Shaping a minibinder for UDP-N-acetylglucosamine pyrophosphorylase

The target is UDP-N-acetylglucosamine pyrophosphorylase from Erysipelotrichaceae, or possibly one domain of it.

Target sequence: MRKQEGVFMDCTDQMLERKEAWVLKNENLLKQGVFVMDINNTYIDEDCTIGLGSTIYPNVWIEKGTVIGENVTILPNSFLSHATIENGVTIDSSKIVDSIVGENSVVGPMSHLRNHTHIKGDARIGNFVEMKNTNFGLGSKCAHLTYLGDSDVGEKVNFGCGVVTVNYDGKNKFRTVVGDGAFVGSNVNLIAPVTIGKNALLAAGSTINKDVEDGAMAIARPFQENKPEKGNEYKNK

Its binding site is made of loops bearing positively charged side chains (R124, K141, K156, R221), polar ones (H144, N158, S186, N199) and hydrophobic ones (F183, L201, M217, I219, F223). The binder has 75 residues and faces the site with its opening loop and its first and third helices.

Starting binder: SDDDDDLSDEDIEILMSAVEVVILSDDEEAIESAVEQIVSLAGSGSKKATNILKMLEDYTDNPKAIEIIESYLNS

Modelled complex:
Amino acid sequence: MRKQEGVFMDCTDQMLERKEAWVLKNENLLKQGVFVMDINNTYIDEDCTIGLGSTIYPNVWIEKGTVIGENVTILPNSFLSHATIENGVTIDSSKIVDSIVGENSVVGPMSHLRNHTHIKGDARIGNFVEMKNTNFGLGSKCAHLTYLGDSDVGEKVNFGCGVVTVNYDGKNKFRTVVGDGAFVGSNVNLIAPVTIGKNALLAAGSTINKDVEDGAMAIARPFQENKPEKGNEYKNK
Amino acid sequence: SDDDDDLSDEDIEILMSAVEVVILSDDEEAIESAVEQIVSLAGSGSKKATNILKMLEDYTDNPKAIEIIESYLNS
């Protein structure tokens, strides 16, 4: 059945041939010193390259245009397409498309990098982080619940959780610039176009719609007011 | 050195929380404790924590917190 030249092949034959091709690729990678943990449950396109010492866990999809360096770890349930993954990177249960992940960076779990995102290296991108068309500088960290779209992030920037860039006004897309060493508090909204200076501190919960100069602290949130007993009016329902 | 700004995820969360205590709390002992946490991070080599202490020194009016910050910065 596998070699039925001149005969229509049904869907079973096509899928068995694809499976055989994946297994052969995985076997060749093992011979080359790449640790494919389960050759039957790993899906790597023929034109993809993977460097020595790398480890690929089960249910990983590595599609065409992807180049993976040495000593990379790709944990289960990751999807890579047209991606460049440099040496020493860890990818955990994440989707990376048309993007570059620089050396020794850690991505995931549940990250989404897309549309020409470039992680420069030594970076931390964590759970439920999405980056689109973003340059993310050396040593910068963004560990939780954040959308960075159309952004230029400098070196050693730290993000709290829940940061949102607002990069589209219904007509045009605008860029956000975050200078080296900035400290972006949790639940900060960055309204593009905006430039955050080097070593600036953005207080948690702030909505930032004006440039912040180097070394400045920006606070753009109301202060809390307690209204005694108002909650008691609610609880009687 | 450039390596002195490599904060762990947990240290970043500690720093984020301590900064907000200094900015928002009306509990003077909590402010002082938060400043000591930031000093500990700065003393372990964080340039970012050191820069934040300088900003907070200009922001807070807690005399003991200012003393803690100045003592660290002048050491």

Every structure here, and every judgment that binding rises, falls or holds, comes from computation rather than measurement. Each round alters the current lead, the best design so far.

The first round changes D to G at position 2 and M to I at position 55. The binder's loop residue D2 only grazes target K156, while M55, in the third helix, rests on target L201 and G215. Is predicted binding enhanced? Yes, and this becomes the current lead. G2 makes no lasting contact, and I55 meets target L201 and M217. A branched, less flexible side chain may suit this hydrophobic patch, though neither substitution is tested alone.

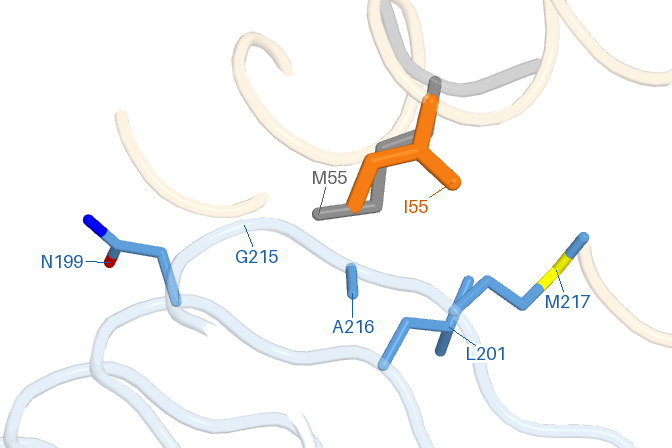
M to I at position 55 near target L201, G215 and M217, with the old side chain gray, the new one orange and target residues blue. In every panel, a dashed line is a polar contact in that particular model; some don't hold up in repeat predictions, and the text doesn't count them.

Next come E to D at position 20 and S to A at position 40. In the binder's first helix, E20 forms a salt bridge with target R221 and a hydrogen bond to the target's A204 backbone. S40, in the second helix, is off the interface. Is modelled binding tighter, looser or the same? Looser, so both are dropped. A40 remains off the interface, and D20 merely brushes A204. Aspartate keeps the charge but is probably too short to reach its partners.

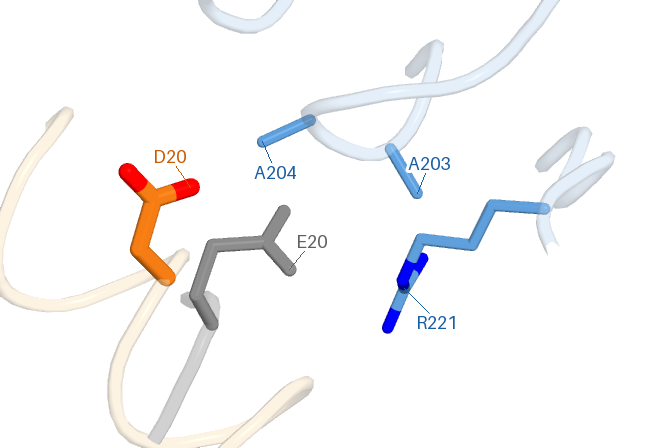
E to D at position 20, with target A203, A204 and R221.

Now take D to Q at position 6, E to M at position 20 and I to V at position 23. Binder D6 pairs with target K141, E20 with target R221, and I23 leans on target M217. True or false: this variant is predicted to bind less tightly than the current lead? True, by a wide margin, and it is discarded. No reliable bound arrangement emerges. Removing two acids that face positive charges is a plausible cause, but the blame cannot be divided.

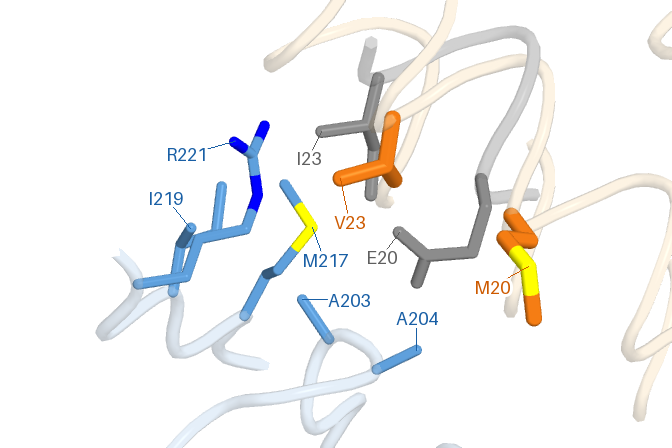
I to V at position 23 and E to M at position 20, with target A204, M217, I219 and R221.

A single substitution follows, D to A at position 9, where the binder's first helix forms a salt bridge with target R124. What is the expected outcome? Binding is likely much impaired, and D9 stays. The variant cannot be placed on the target with confidence. Alanine has no charge to offer arginine, which suggests that this pair anchors the binder.

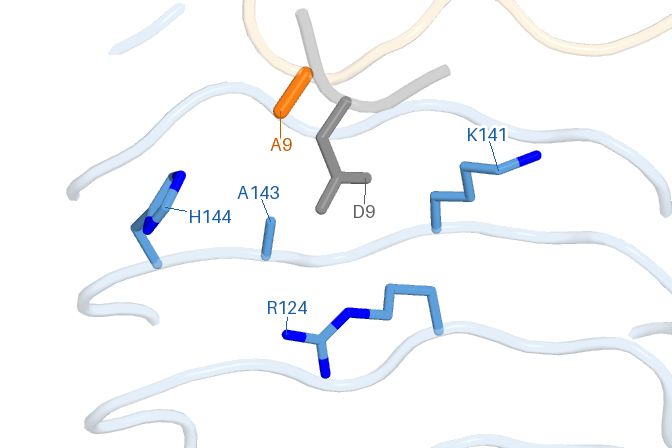
D to A at position 9, with target R124, K141, A143 and H144.

Consider D to Q at position 3, a binder loop residue in faint contact with target K156. Does this enhance computed binding? No, it is essentially unaltered, and the current lead stands. Q3 finds no regular partner, so this peripheral charge seems to add little.

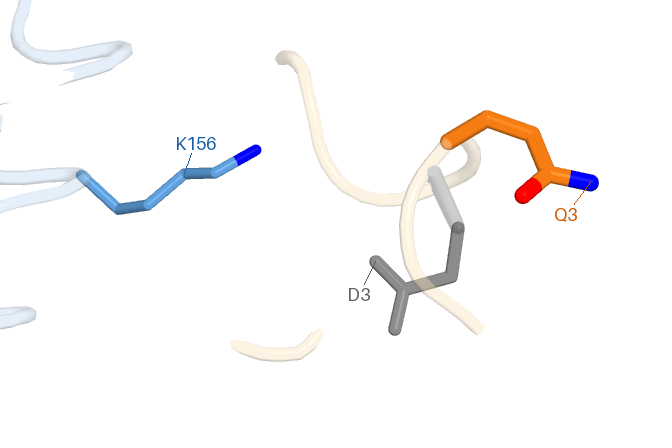
D to Q at position 3, with target K156.

The next substitution is K to Q at position 48, in the third helix. Binder K48 hydrogen-bonds to the target's N158 and K156 backbone, and lies against G181 and F183. What is the predicted verdict: tighter, looser or the same? Tighter, and Q48 is carried forward. It keeps N158 and F183 and trades the K156 bond for bonds to the backbone of G181 and A182. Binder N51 also gains a hydrogen bond to target N199. A neutral amide both donates and accepts hydrogen bonds, which probably suits these loops better than another positive charge.

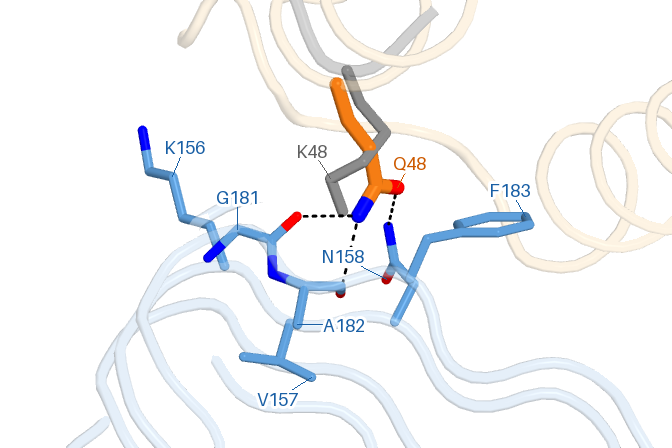
K to Q at position 48, with target K156, N158, G181, A182 and F183.

This round combines D to L at position 6, L to D at position 7 and E to W at position 20. Binder D6 and E20 pair with target K141 and R221, and L7 makes a backbone hydrogen bond with K141. True or false: modelled binding weakens? True, greatly, and none is kept. L6 takes over the backbone bond, D7 hardly reaches K141, and W20 rests on target A204 without polar bonds. Hydrophobic bulk apparently cannot replace the two salt bridges.

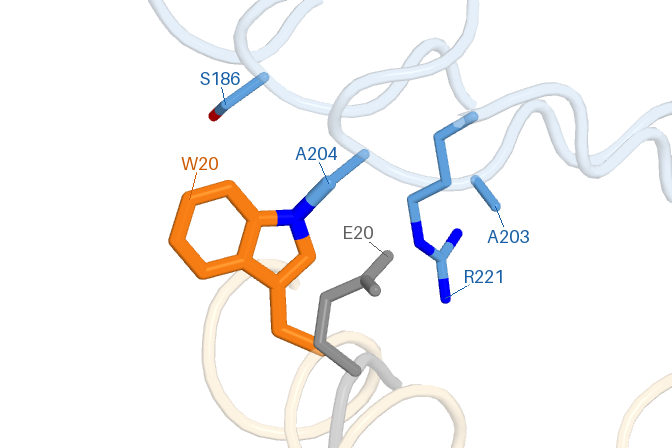
E to W at position 20, with target S186, A203, A204 and R221.

Now try I to A at position 12 with E to K at position 57. Binder I12, in the first helix, sits against target K141 and N158, while E57, in the third, has no target partner. How is binding expected to compare? It is likely comparable, so the current lead remains. K57 has no partner either, and A12 still touches K141 and makes a backbone hydrogen bond with N158. Binder D9 gains a salt bridge to K141, while E20 loses its polar bonds and V19 leaves target L201. The contacts do not clearly explain why so little changes.

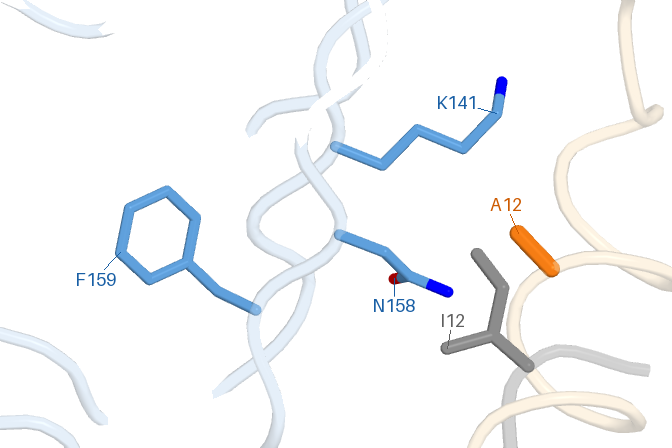
I to A at position 12, with target K141, N158 and F159.

Next are M to H at position 16 and E to Q at position 32. Binder M16, in the first helix, spreads over target F159, G160 and F183 to G185, while E32, in the second, is off the interface. Is predicted binding enhanced? No, it is about the same, and the pair is set aside. Q32 stays clear of the target, and H16 touches only G160 and F183. Methionine's broader coverage therefore seems dispensable.

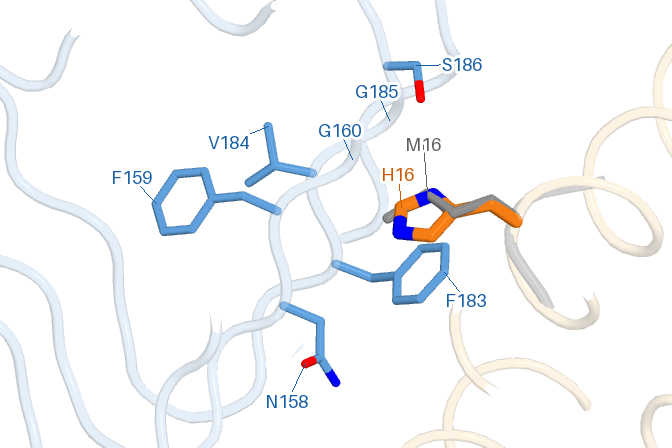
M to H at position 16, with target F159, G160 and F183 to S186.

Another round joins D to Y at position 5, M to H at position 16 and L to E at position 24. Binder D5 forms a salt bridge with target K156, M16 covers the patch around target F183, and L24, in the first helix, lies along target R221. Tighter, looser or the same in the model? Tighter, and all three enter the current lead. Y5 has no persistent contact, H16 again meets G160 and F183, and E24 adds a salt bridge to R221. A polar partner for that arginine may be the benefit, though it is not isolated.

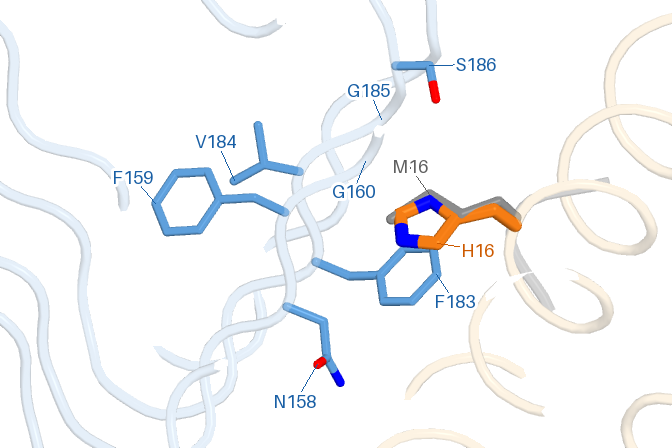
M to H at position 16, with target N158 to G160 and F183 to S186.

In the third helix, take I to F at position 55 and Y to A at position 59. Binder I55 contacts target L201, G215 and M217, and Y59 covers target M217 and I219. True or false: predicted binding falls? True, steeply, so both are rejected. F55 extends to target N199 and A216, but A59 scarcely meets M217. Binder I23 also loses M217, and N51 loses its bond to N199. The missing tyrosine may leave the patch uncovered, or the bulky phenylalanine may displace its neighbors.

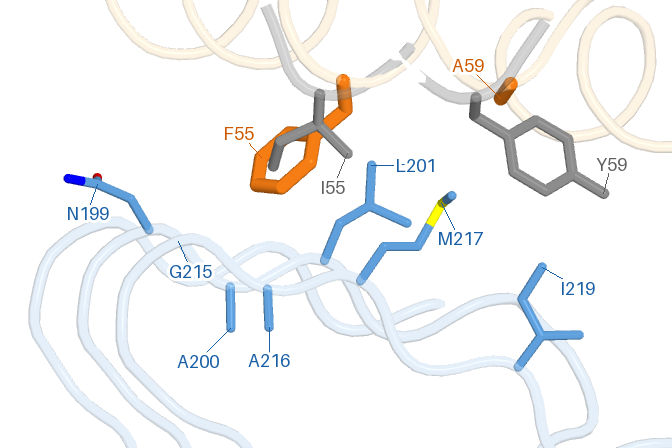
I to F at position 55 and Y to A at position 59, with target N199, L201, G215, M217 and I219.

Then come L to R at position 7 and L to S at position 15. Binder L7 makes the backbone bond with target K141, and L15, in the first helix, rests on target F183. What outcome is expected? Binding is likely far weaker, and the current lead is unchanged. Neither new residue holds a contact, and the salt bridges from binder D6 and D9 to target K156 and R124 disappear. Arginine may be repelled by nearby lysines, while serine offers F183 little hydrophobic surface.

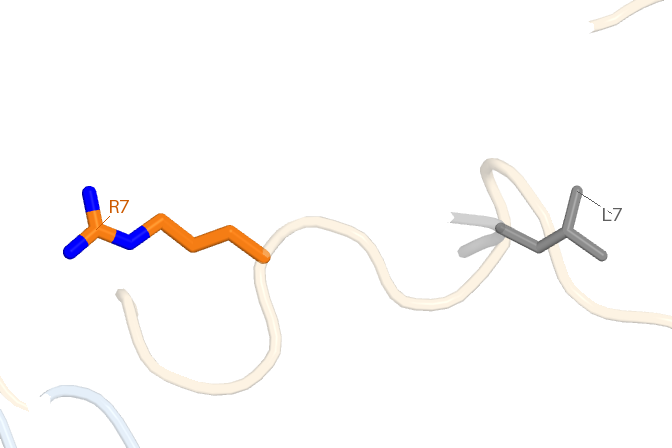
L to R at position 7, with the old binder laid onto the new pose and no target residue close enough to draw.

Consider D to Q at position 9 with N to Q at position 51. Binder D9 pairs with target R124, and N51, in the third helix, hydrogen-bonds to target N199. Is computed binding enhanced? No, it is diminished, and both are dropped. Q9 touches target A143 instead of R124, and Q51 touches N199 without the bond. Together with the alanine result, this suggests position 9 needs its charge, although position 51 may share the cost.

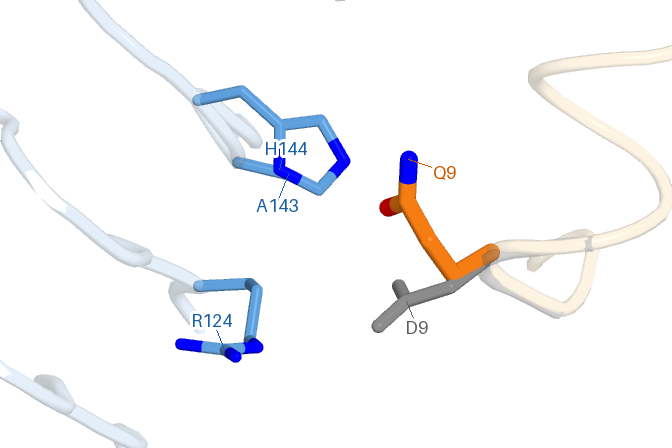
D to Q at position 9, with target R124, A143 and H144.

Now change L to I at position 15 and H to Q at position 16. Both binder residues touch target F183, and H16 also meets target G160. Is the predicted verdict tighter, looser or the same? Tighter, making this the current lead. I15 keeps F183, while Q16 lies along F183 and G185 and hydrogen-bonds to the side chain and backbone of target S186. Binder I12 and I23 also gain target F183 and I219, respectively. The flexible amide's new bonds plausibly help, but I15 may contribute too.

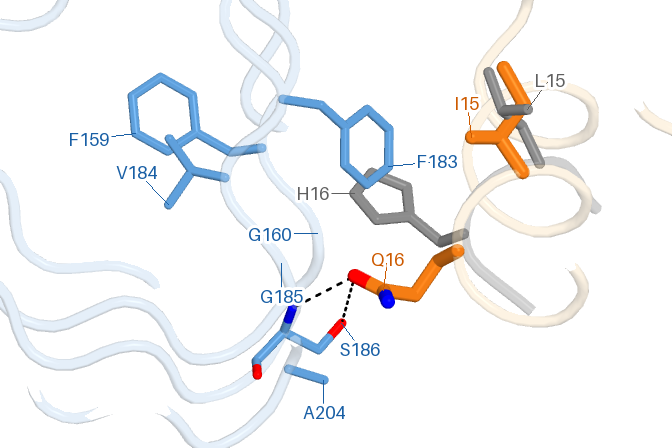
H to Q at position 16 and L to I at position 15, with target G160, F183, G185 and S186.

Take E to Q at position 24, where the binder touches target F223 and forms a salt bridge with target R221. True or false: the variant is predicted to bind less tightly? False, binding is roughly equal, and E24 stays. Q24 hydrogen-bonds to R221, so a polar partner seems sufficient here, charged or not.

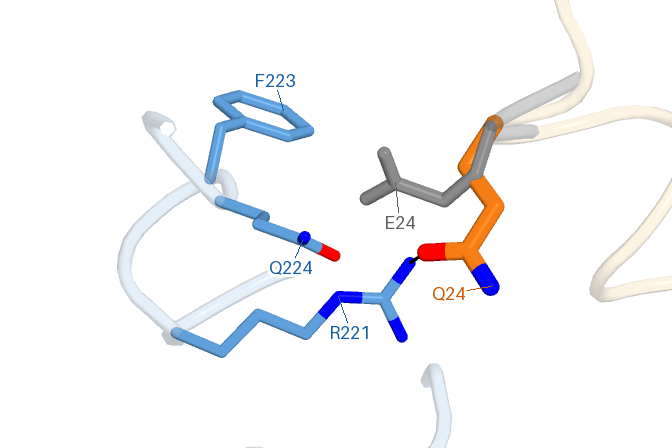
E to Q at position 24, with target R221, F223 and Q224.

The best design overall carries G2, Y5, I15, Q16, E24, Q48 and I55. It is predicted to bind far better than the starting binder, with a confidently modelled interface.

Final binder: SGDDYDLSDEDIEIIQSAVEVVIESDDEEAIESAVEQIVSLAGSGSKQATNILKILEDYTDNPKAIEIIESYLNS

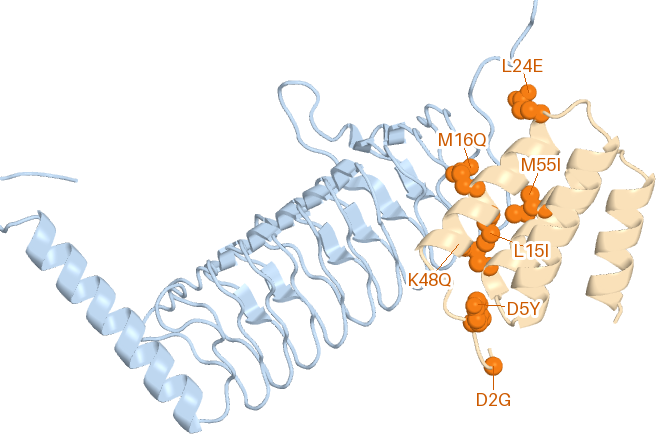
The final complex, with the target pale blue, the binder pale orange and side chains that differ from the start as orange spheres.

The predictions favor acids facing the target's positive charges. The clearest case is binder D9 against target R124, with support from combined substitutions for D6 near K141 and K156 and for the longer E20 against R221. They favor amides along the target's loops: Q48 at N158, G181 and A182, and probably Q16 at S186 and N51 at N199. They also favor hydrophobic cover, with binder I15 on target F183 and binder I23, I55 and Y59 over the patch formed by L201, M217 and I219. Position 24 accepts E or Q, and positions 3 and 12 appear tolerant.

The predictions argue against neutralizing binder D9 or restoring lysine at position 48. Less certainly, because these substitutions come in groups, they disfavor shortening E20, putting hydrophobic residues at 6 or 20, charging position 7, shrinking 15 or 59, and enlarging 55.